The target is an IDEAL domain-containing protein from Paenibacillus: MHRRQWLAAYEKLVLLSDEYSRRIATCKEIIEVVIGGVYRSQVNWHQETLSEIIAAILDIQYSLELKLRLIEAEKAFLARLIDRNSDNH

The starting antibody Fv, numbered sequentially along each chain: VH: EVQLVESGGGLVQPGGSLRLSCAASGFTFDEFPMHWVRQAPGKGLEWVGLIITNSGSTIYDPKFQDRATISADNSKNTAYLQMNSLRAEDTAVYYCARIFIFYRDYWGQGTLVTVSS VL: DIQMTQSPSSLSASVGDRVTITCRASRDIDDFLNWYQQKPGKAPKVLIYYADSLEEGVPSRFSGSGSGTDYTLTISSLQPEDFATYYCLQRYDNVSTFGQGTKVEIK

Co-folded model of the target and the binder:
């Protein structure tokens, strides 16, 4: 009973960590597109505005990375509970 | 079993500081967040902040950011809350807790801090 | 900070009544919401985590529902041991916030 509940919670955390990893990857990819666009663009973009946009995306990315760290810590905790109770025999 | 025991409460003068301890027992103090939550008498729960114990990463409610410090000593399985510049409004029961997304919480019984002349 | 507005602040109900408590978040919190019960002189106890997952050992008369910004705790048939104060907690943002609480009194 407890082990089944822990496995279900662990599976939900895996899905959640995958979602947050995709969100972080999106932030990184958008920054790369913006930087690549500056390099390829023949229009001179306003540098202060560009810096502000990149900083805002990095703030979002940082917040997501902190949340992912919390999710990963809980996954590791549940994994240890699952393993300990599997090995009691 | 996990047990959390807060200590360090008591009477403090206005302008003073508090340093609370949260000792964890029942298993090793591994990578999991420790939260601090307080409750003024007759009032609601107020989240103060957390620490991820192995990395030392901390997050605070902005109202405490400039006067609170959360830390941990992993060799002692203990988390700490330091608060400075105390006022009467900081009178509260202070809890440490392990709050999860998909697992049961563990809470201490709390320690009372009274800020009074 | 994400603001959590909890309704009602208090209520009186009879044993057997259906009780509904709501929390509204100032933004979408993606089901990162816990419900807590607190009795006088005790630490809070989690009832429901992740919006609708019932904690082990919590009676099935408790249920959680909602999504996005609007979440509900329901007690289908109030029992004498259910008088307490109930809180929601959002965990979506890195800074967590509680609702202000709902005191449930038995008529």
């Amino acid at each position: 009973m407890h082990r089944r509940q822990w496995l279900a919670a662990y599976e939900k955390l895996v899905l959640l960590s995958d979602e947050y990893s995709r969100r972080i990857a999106t932030c990184k990819e958008i920054i790369e597109v913006v930087i690549g666009g500056v390099y390829r663009s023949q229009v001179n973009w306003h540098q202060e505005t560009l810096s502000e946009i990149i900083a805002a995306i990095l703030d979002i990315q940082y917040s997501l990375e902190l949340k992912l760290r919390l999710i990963e810590a809980e996954k590791a905790f549940l994994a240890r509970l699952i393993d300990r109770n599997s090995d009691n025999h | 079993e996990v047990q959390l025991v807060e200590s360090g409460g008591g009477l403090v003068q206005p302008g003073g500081s508090l340093r609370l301890s949260c000792a964890a027992s029942g298993f090793t103090f591994d990578e999991f967040p420790m939260h601090w939550v307080r409750q003024a008498p007759g009032k609601g729960l107020e989240w103060v902040g957390l620490i991820i114990t192995n990395s030392g990463s901390t997050i605070y409610d902005p109202k405490f950011q400039d006067r609170a410090t959360i830390s941990a000593d992993n060799s002692k399985n203990t988390a700490y809350l330091q608060m400075n510049s105390l006022r009467a409004e900081d009178t509260a029961v202070y809890y440490c807790a392990r709050i999860f997304i998909f697992y049961r919480d563990y809470w201490g019984q709390g320690t009372l801090v009274t800020v009074s002349s | 900070d994400i603001q959590m507005t909890q309704s009602p602040s208090s209520l009186s109900a009879s044993v057997g009544d259906r009780v509904t408590i709501t929390c509204r978040a100032s933004r979408d919190i993606d089901d990162f919401l816990n419900w807590y019960q607190q009795k006088p002189g005790k630490a809070p106890k989690v009832l429901i985590y992740y919006a609708d997952s019932l904690e082990e050992g919590v009676p099935s008369r408790f249920s959680g529902s909602g999504s996005g910004t609007d979440y509900t705790l329901t007690i289908s048939s109030l029992q004498p041991e259910d008088f307490a104060t109930y809180y929601c907690l959002q965990r979506y943002d890195n800074v967590s916030t509680f609702g202000q609480g709902t005191k449930v009194e038995i008529k």

All structures and binding outcomes here are predicted by computation rather than measured.

In round 1, the heavy-chain Y103R + light-chain Y92N variant is predicted to bind the target worse. In the starting design, Y103 of CDR-H3 nestles among the target's W6, F77, L78 and L81, while Y92 only grazes Y20, R23 and K67. The variant cannot be placed reliably, so its contacts are unknown. Arginine's charge plausibly suits that greasy patch poorly, and the starting design remains the parent.

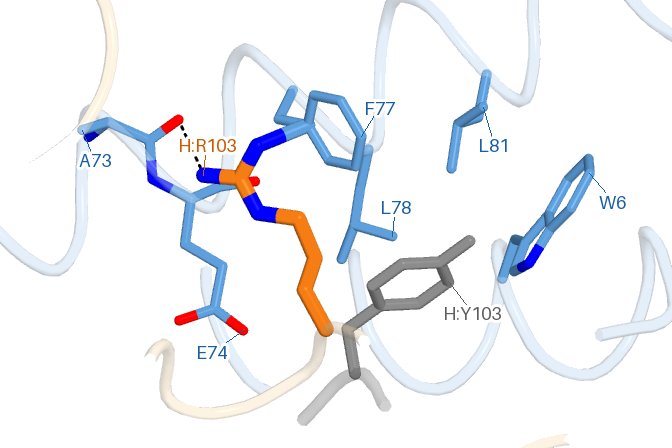
Heavy-chain Y103R near target W6, F77, L78 and L81, with the old side chain gray, the new one orange and target residues blue. Dashes in these pictures mark polar contacts in a single prediction; some don't hold up in repeat predictions, and the text doesn't count them.

In round 2, heavy-chain F27L + T28D in CDR-H1 favors binding in the prediction. F27 rests against the target's F77, whereas L27 makes no lasting contact, and neither does threonine or aspartate at 28. The contacts do not explain the gain, but both substitutions enter the parent.

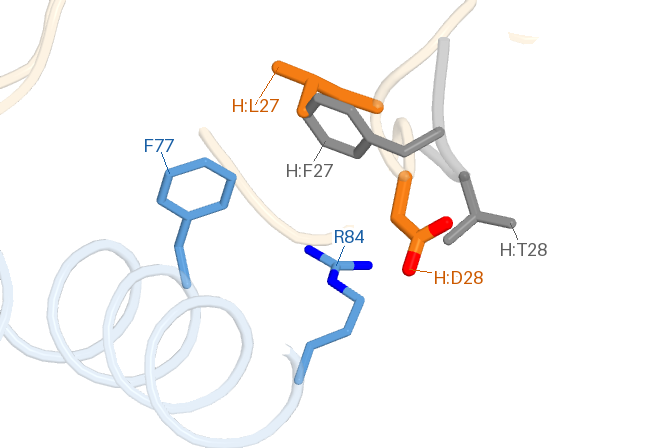
Heavy-chain F27L + T28D, with target F77 and R84.

Round 3, light-chain D93E + N94D, brings a predicted loss in affinity. In the parent's CDR-L3, D93 brushes the target's K67, and N94 hydrogen-bonds to S63 and leans on L66. The variant has no trustworthy pose. Aspartate lacks asparagine's hydrogen-bond-donating amide, which may matter here. The parent stays.

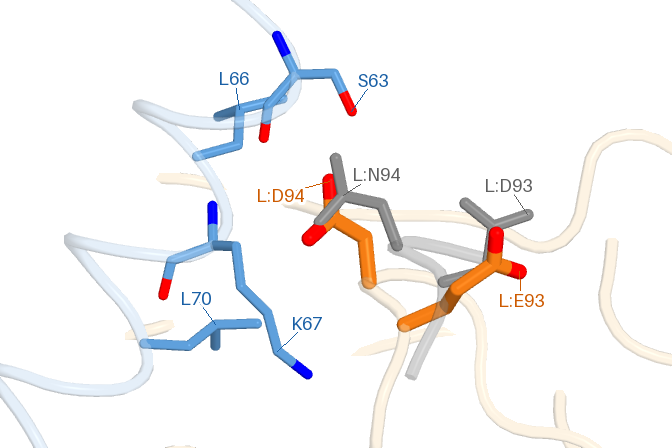
Light-chain D93E + N94D, with target S63, L66, K67 and L70.

Round 4's heavy-chain I52T + light-chain E56I variant is expected to bind about as well as the parent, which is kept. In CDR-H2, the smaller threonine gives up isoleucine's contact with the target's R69 and L70. In CDR-L2, I56 trades a hydrogen bond to the target's H2 for packing against H2 and Q5. New light-chain contacts with target Y20 may help offset the losses.

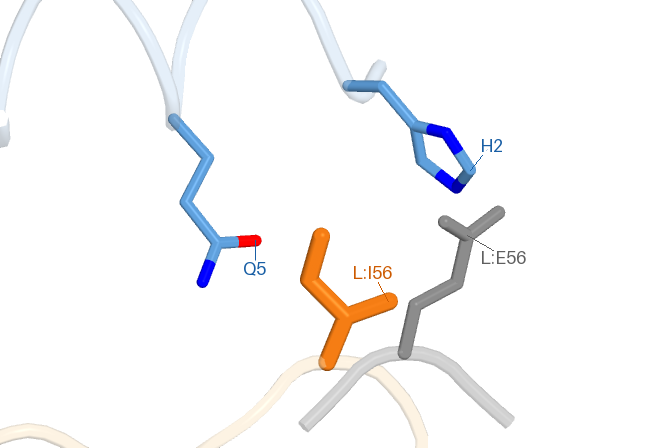
Light-chain E56I, with target H2 and Q5.

In round 5, heavy-chain I52R + light-chain N94Y disfavors modelled binding. R52 loses touch with the target's R69 and L70, perhaps because it brings a positive charge toward R69. Y94 still meets target L66 but no longer hydrogen-bonds to S63. Heavy-chain P33 and L50 also let go of target L70, and the pair is dropped.

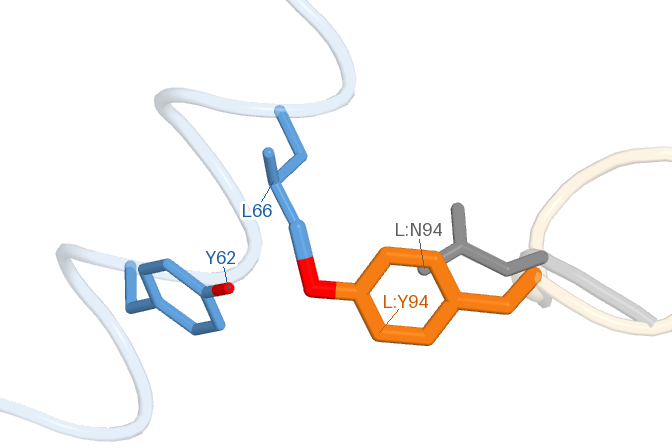
Light-chain N94Y near target Y62 and L66, with the old binder laid onto the new pose.

Round 6, heavy-chain E31Q + I52Y, comes out as a computed loss in affinity. Q31 turns a salt bridge with the target's R80 into a neutral hydrogen bond. Y52 keeps contact with R69 and L70, but nearby heavy-chain L50 and S57 lose their hold on those residues. Either the missing charge or the added bulk could be responsible, and neither is kept.

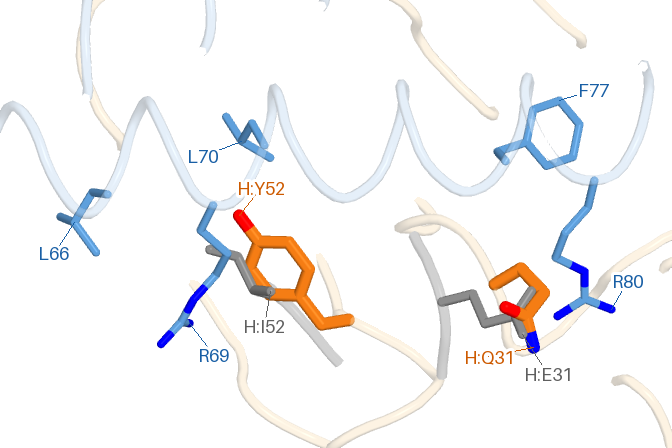
Heavy-chain E31Q + I52Y, with target L66, R69, L70, F77 and R80.

Round 7's heavy-chain P33S + F102D variant is predicted to bind worse. F102 spreads across the target's A9, K12, L13 and L16, and its backbone hydrogen-bonds to E74. D102 gains a salt bridge with K12 but loses the leucines and the backbone bond, while S33 keeps only a trace of proline's contact with target L70. The lost nonpolar packing seems to outweigh the new ion pair, and the parent stands.

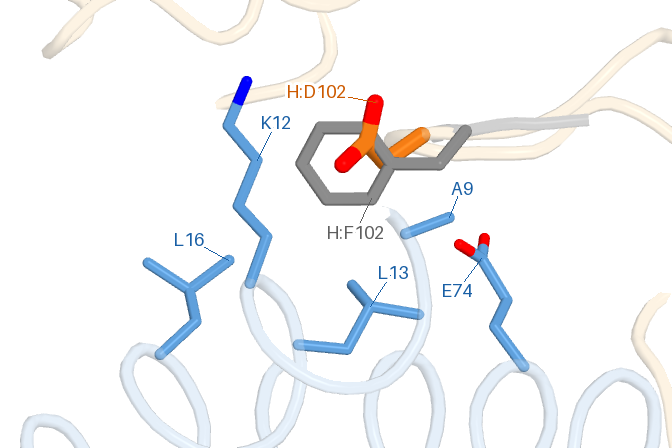
Heavy-chain F102D, with target A9, K12, L13, L16 and E74.

In round 8, heavy-chain P33V + light-chain R91K strongly favors predicted binding. The direct contacts hardly change: valine meets the target's L70 as proline does, and K91 keeps the backbone hydrogen bond to K67. Elsewhere, heavy-chain E31, I101 and Y106 pick up target A76, L16 and F77, respectively. The loops may be settling more snugly, though neither substitution can be credited alone. Both carry forward.

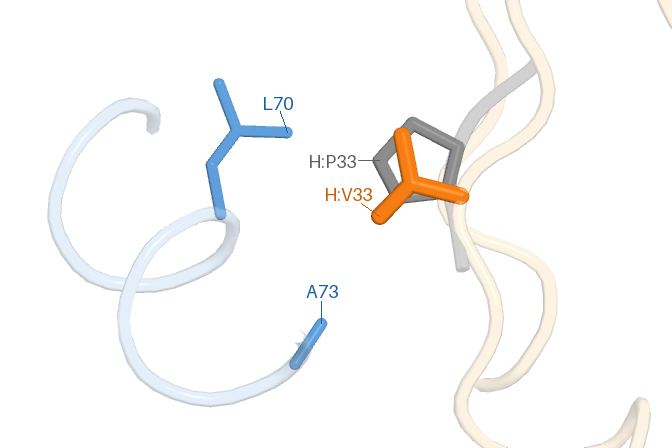
Heavy-chain P33V, with target L70 and A73.

Round 9, heavy-chain I52L + light-chain F32E, yields a predicted gain in affinity. Leucine preserves the packing against the target's R69 and L70. In CDR-L1, F32 lies against target L16 and K67, whereas E32 forms a salt bridge with K67, and light-chain N94 gains contact with L66 and K67. Pairing the lysine's charge is a plausible source of the gain. This variant becomes the parent.

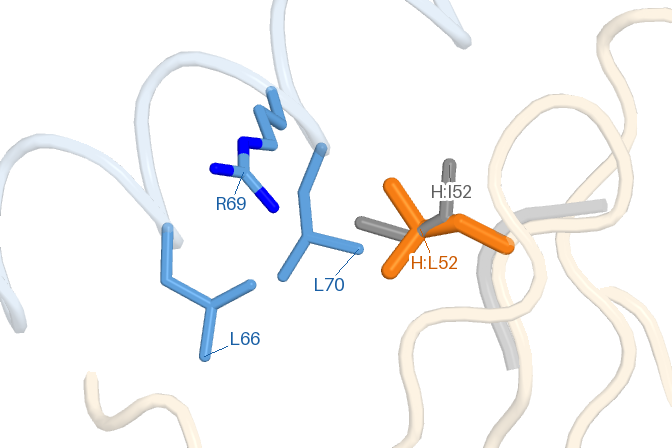
Heavy-chain I52L, with target L66, R69 and L70.

Round 10's heavy-chain V33M + light-chain Y49T variant binds worse in the model and is set aside. M33 still reaches the target's L70, and the framework substitution at 49 removes only a faint touch on Q5. In CDR-H3, however, F102, Y103 and Y106 lose contacts with target L16, W6 and F77, respectively. The longer methionine may be nudging that loop.

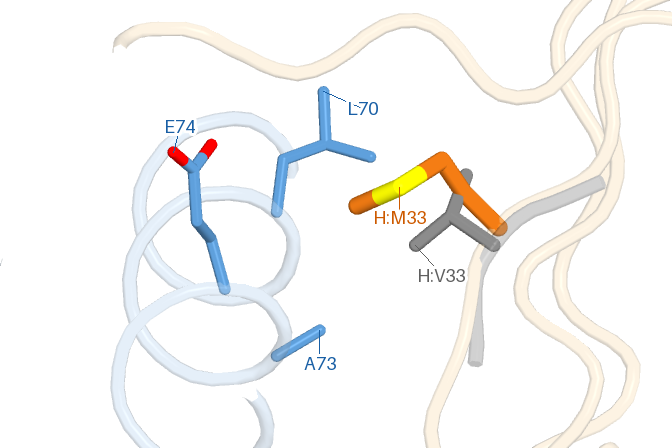
Heavy-chain V33M, with target L70, A73 and E74.

In round 11, heavy-chain L52F + light-chain E32L is predicted to disfavor binding. F52 covers the target's R69 and L70 much as leucine does, but L32 forfeits the salt bridge with K67 and finds no stable partner. The missing bridge is the likelier cause, and the parent is retained.

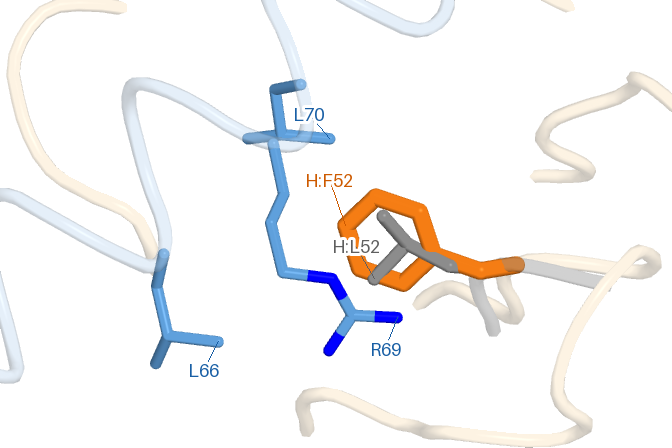
Heavy-chain L52F, with target L66, R69 and L70.

Round 12, heavy-chain L27I + D28T, gives essentially no change in computed affinity. In this parent D28 forms a salt bridge with the target's R80, which threonine reduces to simple packing. I27 meets target F77 more fully than leucine does, while hydrogen bonds to target W6 and H2 disappear elsewhere. The changes may cancel, and the parent carries on.

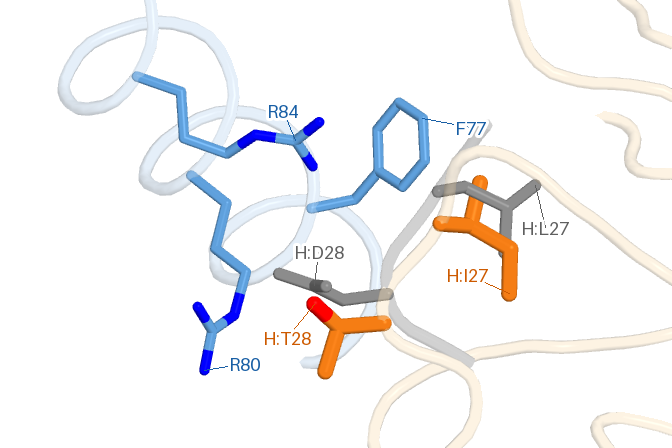
Heavy-chain L27I + D28T, with target F77, R80 and R84.

Round 13's light-chain E56D + Y92E variant is expected to bind about equally well and does not replace the parent. The shorter D56 loses the hydrogen bond to the target's H2, which appears dispensable. Position 92 bonds to target K67 through its backbone, something glutamate does just as tyrosine does.

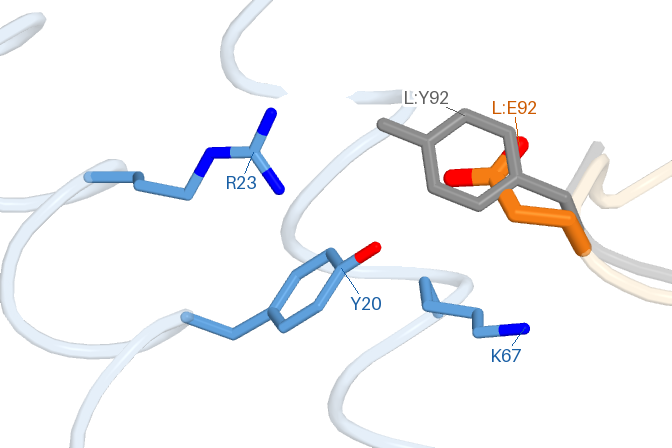
Light-chain Y92E, with target Y20, R23 and K67.

In round 14, heavy-chain F102E + light-chain N94D disfavors binding in the prediction. E102 forms a salt bridge with the target's K12 and keeps most of phenylalanine's contacts, but loses L16. D94 still hydrogen-bonds to target S63, yet loses the bond to its backbone and the packing against L66 and K67. As in round 7, an acid beside K12 does not rescue the variant, which is discarded.

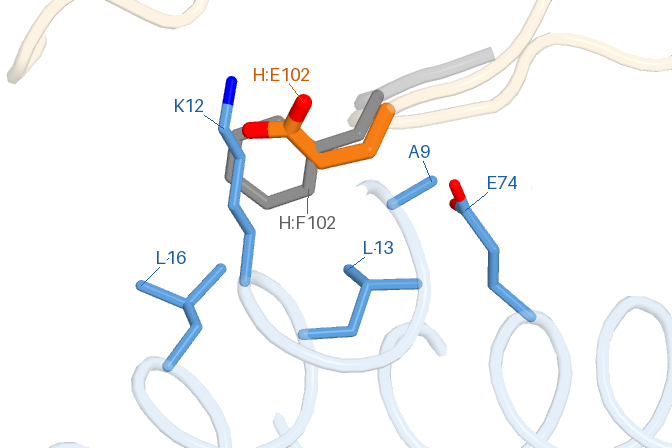
Heavy-chain F102E, with target A9, K12, L13, L16 and E74.

Round 15, heavy-chain V33Y + Y103N, produces a large predicted loss in affinity. Y103 hydrogen-bonds to the target's W6 and fits against W6, L78 and L81, a patch the small, polar asparagine merely skims. Y33 keeps target L70 and adds A73 and a hydrogen bond to E74, but heavy-chain F32 and Y106 come off target F77. An emptied patch and crowding at 33 could both contribute. The parent is unchanged.

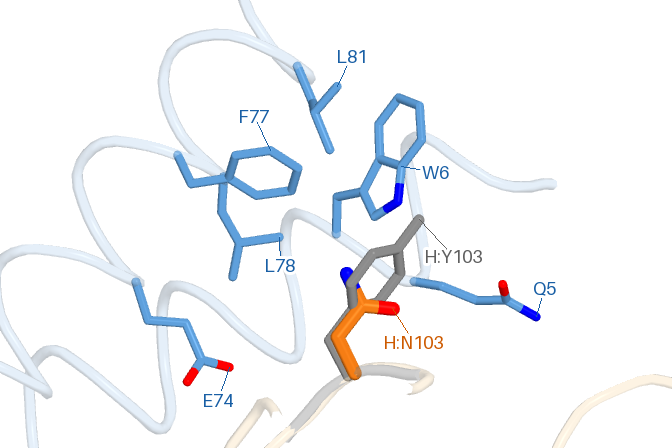
Heavy-chain Y103N, with target W6, F77, L78 and L81.

Round 16's heavy-chain L52F + I59F variant is modelled to bind about as well, so the parent stays. F52 adds the target's L66 to its contacts with R69 and L70, and F59 rests on L66 as isoleucine does. This surface apparently accepts larger nonpolar groups without rewarding them, which also points toward light-chain E32L as the cause of round 11's loss.

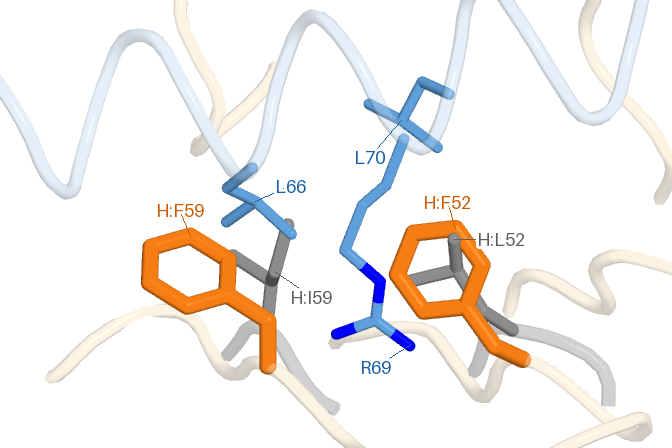
Heavy-chain L52F + I59F, with target L66, R69 and L70.

In round 17, heavy-chain I101R + F102W strongly disfavors predicted binding. R101 gains a salt bridge with the target's E74, but abandons L16 and sits near the like-charged K67. W102 also loses L16, along with the backbone bond to E74, and light-chain K91 no longer bonds to target K67. Repulsion and an oversized ring may together unseat the loop, and both substitutions are rejected.

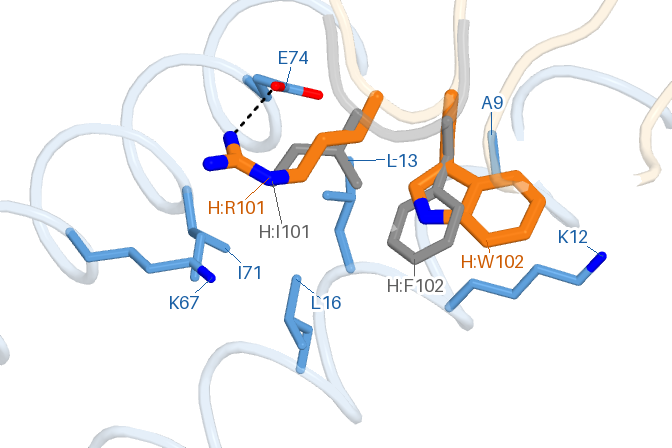
Heavy-chain I101R + F102W, with target K12, L13, L16, K67 and E74.

The best design is the round 9 parent, which carries heavy-chain F27L, T28D, P33V and I52L with light-chain F32E and R91K. It is predicted to bind far better than the starting design, with a confidently modelled interface: VH: EVQLVESGGGLVQPGGSLRLSCAASGLDFDEFVMHWVRQAPGKGLEWVGLILTNSGSTIYDPKFQDRATISADNSKNTAYLQMNSLRAEDTAVYYCARIFIFYRDYWGQGTLVTVSS VL: DIQMTQSPSSLSASVGDRVTITCRASRDIDDELNWYQQKPGKAPKVLIYYADSLEEGVPSRFSGSGSGTDYTLTISSLQPEDFATYYCLQKYDNVSTFGQGTKVEIK

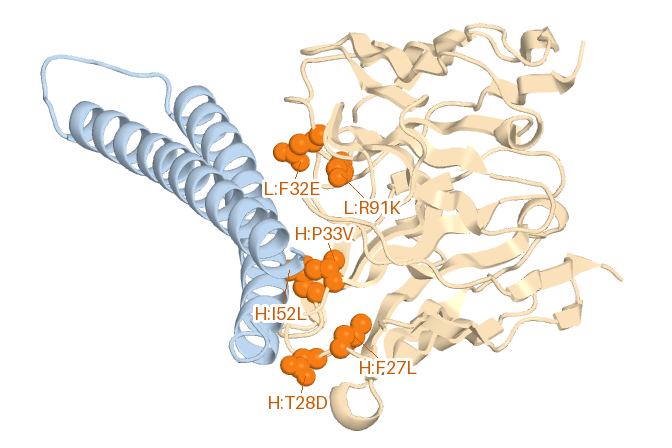
The final complex, with the target pale blue, the binder pale orange and side chains that differ from the start as orange spheres.

The predictions favor a binder that covers this target's nonpolar helical surface with CDR-H3, though every substitution came paired and single-position preferences are inferences. Heavy-chain I101 and F102 supply hydrophobic side chains for the target's L13 and L16, and backbone hydrogen bonds to E74. Heavy-chain Y103 provides an aromatic ring for target W6, L78 and L81, while heavy-chain F32, F100 and Y106 gather around target F77. Against target L70, a compact valine is favored at heavy-chain 33, with leucine or a similar nonpolar residue at 52.

Around that core, the predictions favor acids facing the target's basic residues, notably light-chain E32 opposite K67 and probably heavy-chain E31 near R80. They also favor lysine at light-chain 91 and asparagine at light-chain 94, where it hydrogen-bonds to target S63. Light-chain 56 and 92 and heavy-chain 27, 28 and 59 look more forgiving. The things to avoid are charges at heavy-chain 101 to 103, even when they gain a salt bridge, tryptophan at 102, a small polar residue at 103, and polar or bulky side chains at 33.